The target is a cyanobacterial (Cyanophyceae) chemotaxis response regulator with CheY-like receiver and methylesterase domains, possibly represented here by one domain.

Target sequence: MAPTKVLIVEDSPVAMEVLQRLFKSTPEVEIVGTARNGQEALAMIPRLNPTVICTDFHMEPIDGLELTKQVMANYPRPILVLSNSVKADDTKNVFALLQAGASDIYPKPLGGEYAEYEAIKQKILSKIKLLSGMSVKARPLN

Starting nanobody binder, numbered sequentially: QVQLQESGGGLVQAGGSLRLSCAASGSDSIAESMGWYRQAPGKQREFVAISVGNYIKYAGSVKGRFTISRDNAKNTVYLQMNSLEPEDTAVYYCNVIVDFDQYWGQGTQVTVSA

Modelled complex:
């Protein structure tokens, strides 16, 4: 089976390094590109043709919500949104992401104790595998 | 090697207009993204306007007054700045992404006097 082609969108150099290590730990995933914000991601997607997009939420100049809207309107793909605060008090943001068509939302594998960190990493890999098989519908916004 | 040439800056009175342009040369590829950022004295560089494919976004502070446009045949981006305010005073930087690499212009000064 061909590896899942993942585009990582993350503005934090530390978080980007962690995510690259996570995805390189398995032959089931191929990182086809990295982008530091939604602007770079939108520039890359038509040529990279990733299977799954794994994106941060808070970024400038184009954040994860705007990126999700544009992807789902023009190049519908499964999108995993990773956020430091997805379970905190961001109910409004979670709803907006789901309405825009994000496929899943999950915490970043940063900080905390080793066992919790490892469980989050394994869950992310499992989600990428599941998402790679999903068919997603376009969601026109304009 | 991609090279950016910016033009169109200068001194203008409040309420006036300027048109910035930035031509990208040294690549066979049309830029995936072209846009403008600015940096006022003592402030961080901030986003002004970007064009990525058919997608256009403006900073809230310039929406309705500034218009970004592109000529892909010339690999050139423009910024039409109308109803200029003193708070628009900054060095304006052209920003492009070509073949997934990001490039910045040298900057052009825009000064808006009261």
């Amino acid at each position: 089976m061909a590896p899942t082609k993942v585009l990582i969108v993350e503005d934090s150099p530390v978080a980007m390094e962690v995510l690259q290590r996570l995805f390189k730990s398995t032959p089931e995933v191929e990182i086809v590109g990295t982008a530091r914000n939604g602007q770079e991601a939108l520039a890359m997607i038509p040529r990279l043709n990733p299977t799954v997009i794994c994106t941060d939420f808070h970024m400038e100049p184009i954040d994860g919500l705007e990126l999700t809207k544009q992807v789902m309107a023009n190049y519908p793909r499964p999108i995993l949104v990773l956020s430091n605060s997805v379970k905190a008090d961001d109910t409004k943001n979670v709803f907006a992401l789901l309405q825009a068509g994000a496929s899943d939302i999950y915490p970043k594998p940063l900080g905390g104790e080793y066992a919790e960190y490892e469980a989050i990493k394994q869950k992310i890999l499992s989600k990428i595998k599941l998402l790679s098989g999903m068919s997603v519908k376009a969601r026109p916004l304009n | 090697q991609v090279q950016l040439q910016e033009s169109g800056g200068g001194l203008v009175q409040a309420g006036g207009s300027l048109r910035l342009s930035c031509a990208a040369s040294g690549s066979d590829s049309i830029a995936e993204s072209m846009g403008w950022y600015r940096q006022a004295p003592g402030k961080q560089r901030e986003f002004v306007a970007i064009s990525v494919g058919n997608y256009i976004k403006y900073a809230g502070s310039v929406k309705g007054r500034f218009t970004i446009s592109r000529d892909n045949a010339k690999n050139t981006v423009y910024l039409q700045m109308n109803s200029l305010e003193p708070e628009d005073t900054a060095v304006y930087y052209c920003n492009v992404i070509v073949d997934f690499d990001q490039y910045w212009g040298q900057g052009t000064q825009v000064t808006v006097s009261a």

All structures and outcomes here are computed predictions, and no binding has been measured.

## Variant 1

Changing binder serine 33 to glycine, valine 52 to alanine and tyrosine 55 to glutamate looks, in prediction, like a large step backward. No reliable pose emerges. In the parent sequence, Ser33 (CDR1) hydrogen-bonds to target Gln39, while in CDR2 Val52 packs against target Leu42 and Ala43, and Tyr55 hydrogen-bonds to target Glu66. Lost packing and repulsion between glutamates may both contribute.

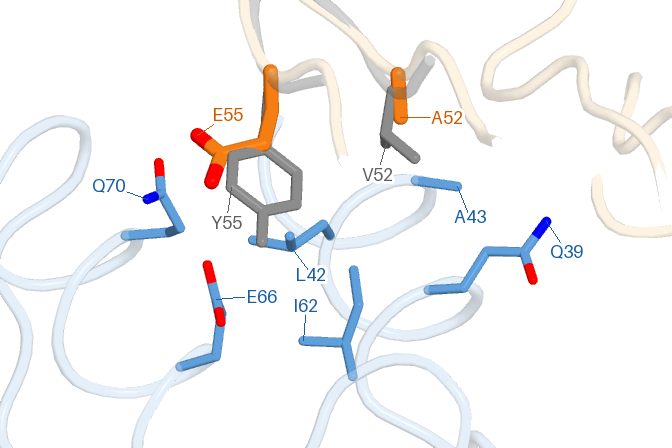
Tyrosine 55 to glutamate and valine 52 to alanine, overlaid on the parent pose near target Leu42 and Glu66, with old side chains gray, new ones orange and target residues blue. These views use one predicted model apiece and draw its polar contacts as dashes; the text goes by what most predictions agree on, which may be fewer bonds.

## Variant 2

The serine 33 to threonine variant is a far weaker predicted binder than the parent sequence. Its placement becomes uncertain. Threonine retains a hydroxyl, so its added methyl group may crowd the site or misalign the hydrogen bond to target Gln39.

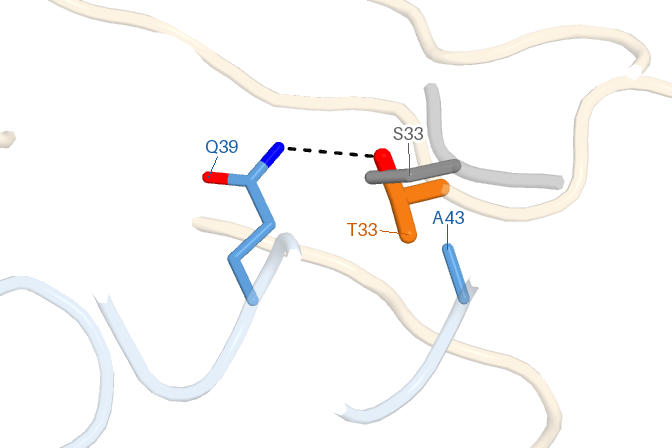
Serine 33 to threonine, with target Gln39 and Ala43.

## Variant 3

Substituting tyrosine 55 to phenylalanine, lysine 57 to aspartate and phenylalanine 100 to isoleucine seems to hurt modelled binding severely. The complex is poorly defined. Phe55 lacks the hydroxyl for bonding to target Glu66, Lys57 only grazes target Ile62 in the parent, and Phe100 (CDR3) lies against target Met44, Arg47 and Leu48. Their effects cannot be separated.

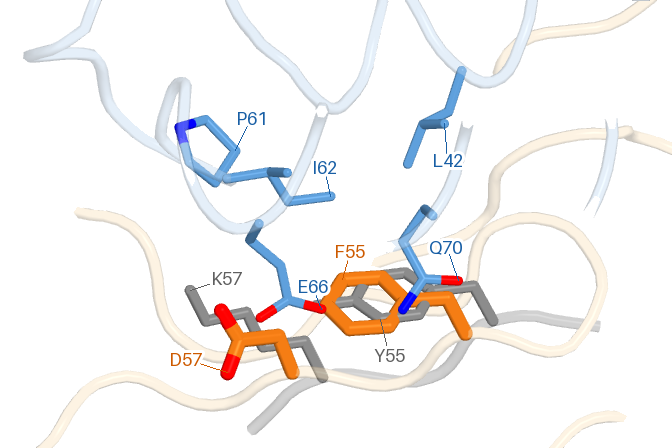
Tyrosine 55 to phenylalanine and lysine 57 to aspartate, with target Ile62 and Glu66.

## Variant 4

After isoleucine 50 to valine, the binder is expected to bind much as before. The shorter CDR2 side chain still meets target Gln39 but no longer reaches Pro61 or Ile62, suggesting that those contacts add little. Ile50 is retained.

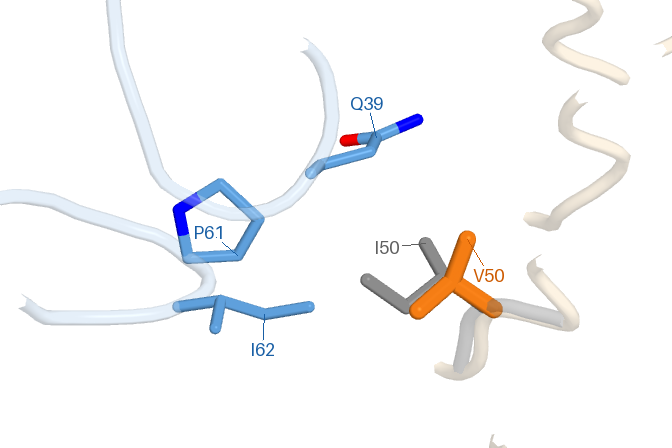
Isoleucine 50 to valine, with target Gln39, Pro61 and Ile62.

## Variant 5

With phenylalanine 100 to tyrosine in place, predicted binding is weaker than for the parent sequence. No dependable pose is found. The largely nonpolar patch formed by target Met44, Leu48 and the stem of Arg47 may offer the added hydroxyl neither room nor a partner.

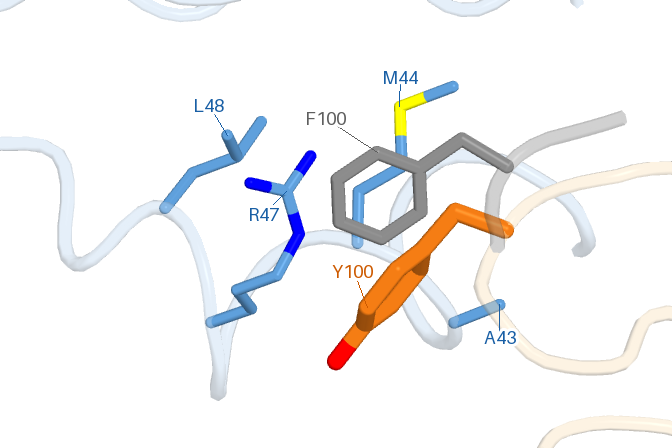
Phenylalanine 100 to tyrosine, with target Met44, Arg47 and Leu48.

## Variant 6

Combining valine 52 to lysine, tyrosine 55 to aspartate and aspartate 99 to isoleucine looks like a major setback in the model. The binder has no settled position. Charges replace side chains that pack on target Leu42, and CDR3 gives up the Asp99 salt bridge to target Arg47; either could be costly.

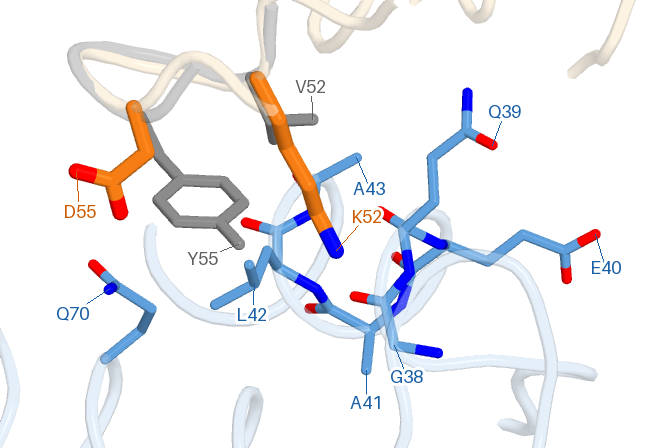
Valine 52 to lysine and tyrosine 55 to aspartate, overlaid on the parent pose near target Leu42 and Gln70.

## Variant 7

The variant with valine 52 to tyrosine, aspartate 99 to lysine and phenylalanine 100 to isoleucine is predicted to bind much more weakly than the parent. Its pose is unresolved. Lys99 would set a positive charge beside target Arg47, and Tyr52 may be too bulky against target Leu42 and Ala43.

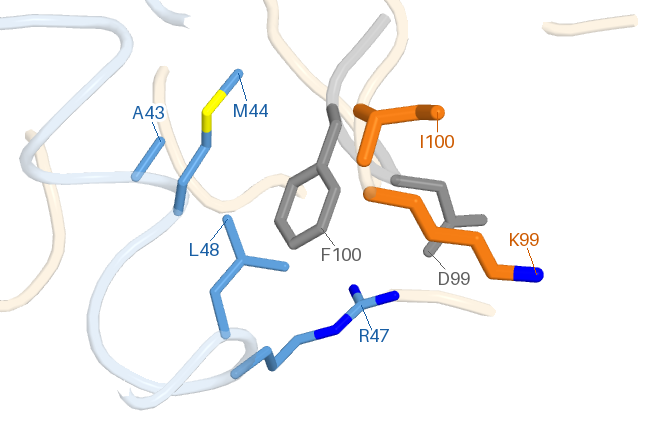
Phenylalanine 100 to isoleucine and aspartate 99 to lysine, overlaid on the parent pose near target Met44 and Arg47.

## Variant 8

Glutamate 32 to phenylalanine appears to damage predicted binding badly. In the parent, this CDR1 glutamate rests on target Ala43 and forms a salt bridge with Arg47. An uncharged ring cannot keep that bridge, which may explain why no convincing pose remains.

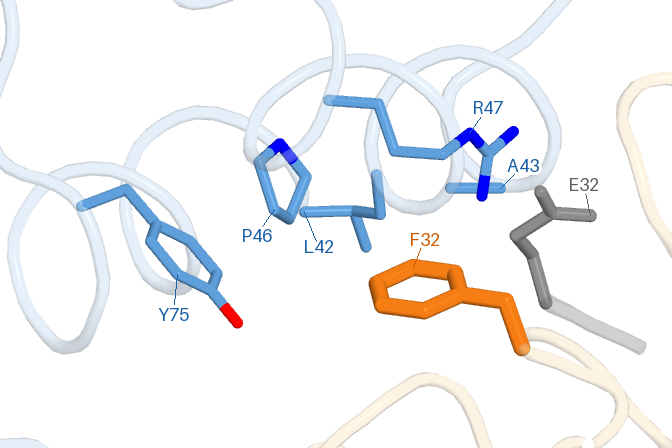
Glutamate 32 to phenylalanine, with target Ala43 and Arg47.

## Variant 9

After glutamate 32 to aspartate, valine 52 to isoleucine and glutamine 102 to threonine, the binder is expected to bind more tightly. Asp32 preserves the contacts with target Ala43 and Arg47. Ile52 keeps target Leu42 and trades Ala43 for Gln39, while binder Ile50 loses target Ile62. In CDR3, Thr102 gives up a hydrogen bond to target Glu40, only brushing it and Arg36.

These contacts do not clearly explain the gain, and no substitution can be credited alone. All three enter the parent sequence.

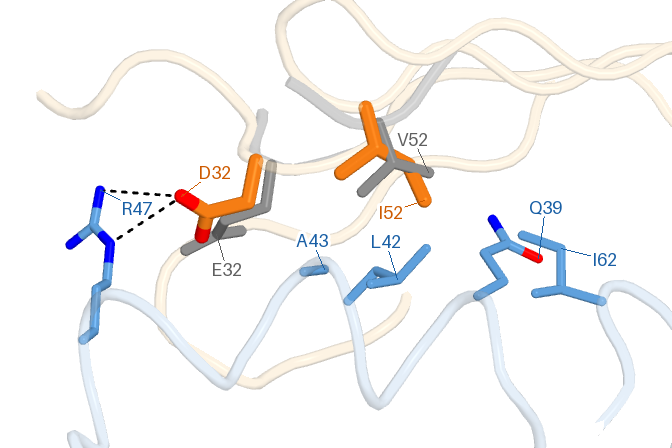
Valine 52 to isoleucine and glutamate 32 to aspartate, with target Gln39, Leu42 and Arg47.

## Variant 10

With aspartate 32 to tyrosine in place, computed binding is far weaker than for the new parent. As with phenylalanine here, the model cannot place the binder reliably. Lost pairing with target Arg47, aromatic bulk, or both could be responsible.

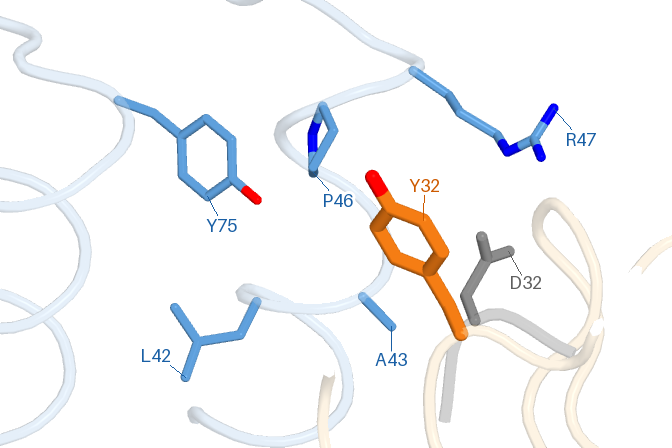
Aspartate 32 to tyrosine, with target Ala43 and Arg47.

## Variant 11

Changing isoleucine 50 to valine, tyrosine 55 to phenylalanine and asparagine 95 to glycine looks like a steep predicted decline. No clear pose survives. Val50 was tolerated earlier, so suspicion falls on the lost hydrogen bonds from Tyr55 to target Glu66 and from Asn95 (CDR3) to target Gln39.

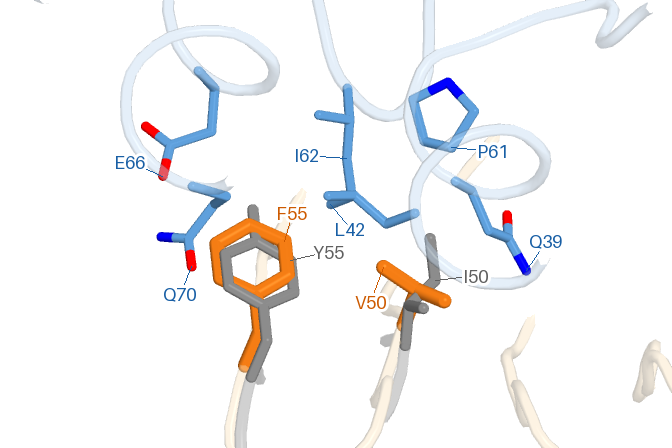
Tyrosine 55 to phenylalanine and isoleucine 50 to valine, with target Gln39, Pro61 and Glu66.

## Variant 12

The glycine 53 to leucine variant is a weaker predicted binder than the parent. Gly53 makes no persistent target contact, whereas leucine lightly touches target Leu42, Pro46 and Tyr75, and binder Ile52 gains target Ala43. Added contacts do not explain a loss; CDR2 may need glycine's backbone freedom.

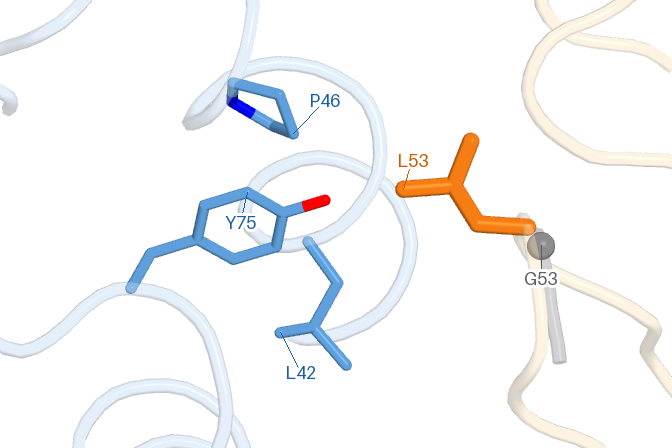
Glycine 53 to leucine, with target Leu42, Pro46 and Tyr75.

## Variant 13

Substituting serine 29 to tyrosine, isoleucine 52 to methionine and lysine 57 to methionine seems to reduce modelled binding sharply. The docking is uncertain. Ser29 (CDR1) and Lys57 have little or no target contact in the parent. Flexible methionine may fit target Gln39 and Leu42 less well than branched Ile52, though this is not tested alone.

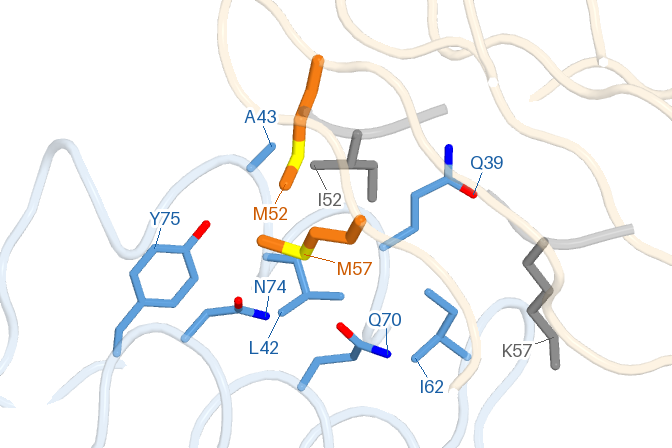
Isoleucine 52 to methionine and lysine 57 to methionine, with target Gln39, Leu42 and Ile62.

## Variant 14

After aspartate 32 to asparagine, asparagine 95 to arginine and aspartate 99 to asparagine, the binder is expected to bind far more loosely. No trustworthy pose results. The amides preserve shape but remove the charges paired with target Arg47, and the long Arg95 may disrupt hydrogen bonding at target Gln39.

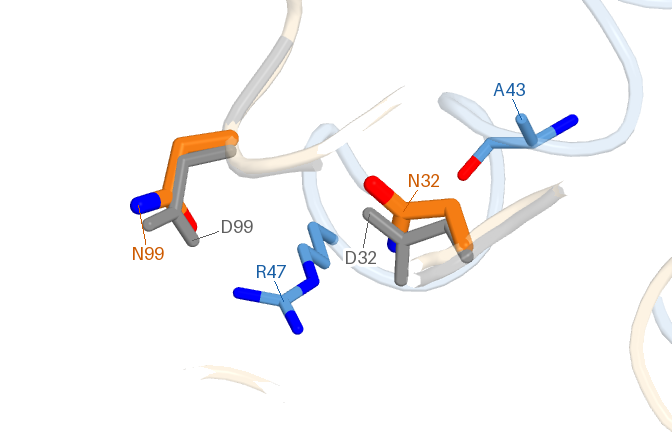
Aspartate 32 to asparagine and aspartate 99 to asparagine, overlaid on the parent pose near target Ala43 and Arg47.

## Variant 15

With aspartate 32 to serine, isoleucine 52 to valine and aspartate 99 to isoleucine in place, predicted binding is much weaker than for the parent. Ser32 still meets target Ala43, and Val52 and Ile50 recover their starting contacts. Both salt bridges to target Arg47 vanish, however, and Ile99 merely skims it. Packing apparently cannot replace the charge pairing.

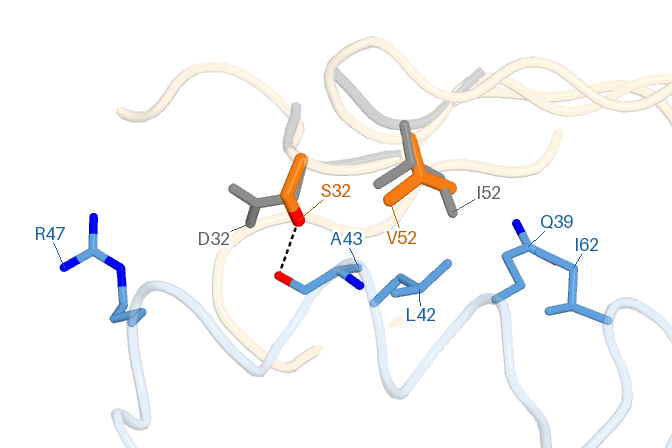
Isoleucine 52 to valine and aspartate 32 to serine, with target Leu42, Ala43 and Arg47.

## Variant 16

Phenylalanine 100 to valine looks, in prediction, like an improvement. Valine keeps the packing on target Met44, Arg47 and Leu48. Binder Thr102 now hydrogen-bonds to target Glu40, and framework Tyr37 gains contact with target Pro61. A compact nonpolar group may let the binder settle closer, consistent with the loss on enlarging this residue to tyrosine. Val100 is kept.

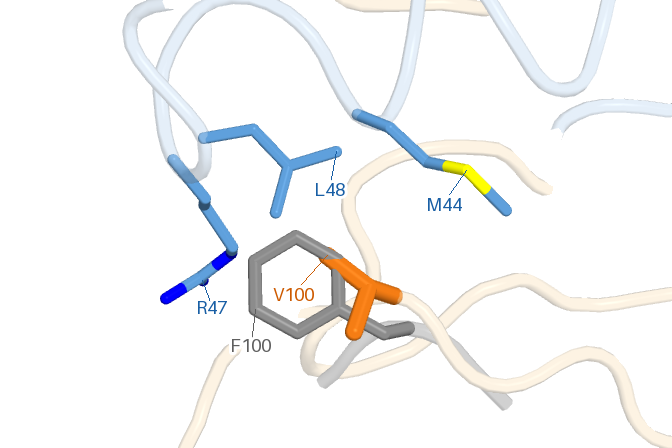
Phenylalanine 100 to valine, with target Met44, Arg47 and Leu48.

## What the predictions favor

The best design carries Asp32, Ile52, Val100 and Thr102. It is predicted to bind far better than the starting nanobody, with moderate confidence in its interface.

Final sequence: QVQLQESGGGLVQAGGSLRLSCAASGSDSIADSMGWYRQAPGKQREFVAISIGNYIKYAGSVKGRFTISRDNAKNTVYLQMNSLEPEDTAVYYCNVIVDVDTYWGQGTQVTVSA

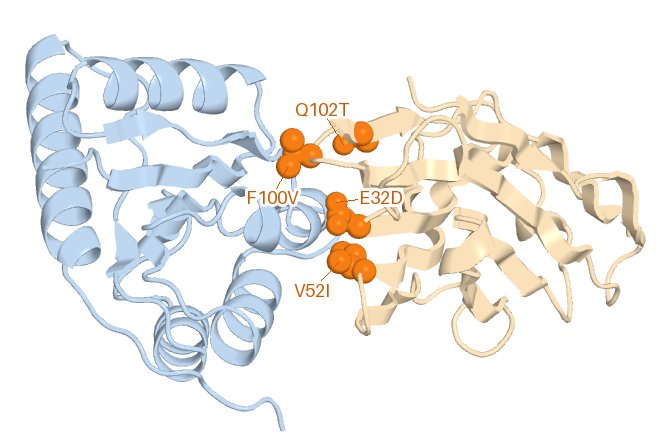
The final complex, with the target pale blue, the binder pale orange and substituted side chains as orange spheres.

The predictions favor acidic side chains at binder positions 32 and 99, paired with target Arg47. Target Gln39 takes hydrogen bonds from binder Ser33, Tyr37 and Asn95, while binder Tyr55 bonds to target Glu66 and Thr102 to target Glu40. Branched aliphatic residues suit the packing positions: isoleucine or valine at 50, Ile52 against target Leu42, Ile97 against target Ala43, and Val100 against target Met44 and Leu48.

Single substitutions argue against aromatics at binder position 32, threonine at 33, leucine in place of Gly53, and tyrosine at 100. Combined substitutions suggest, less firmly, avoiding charge at 52 and any loss of Tyr55, Asn95 or Asp99.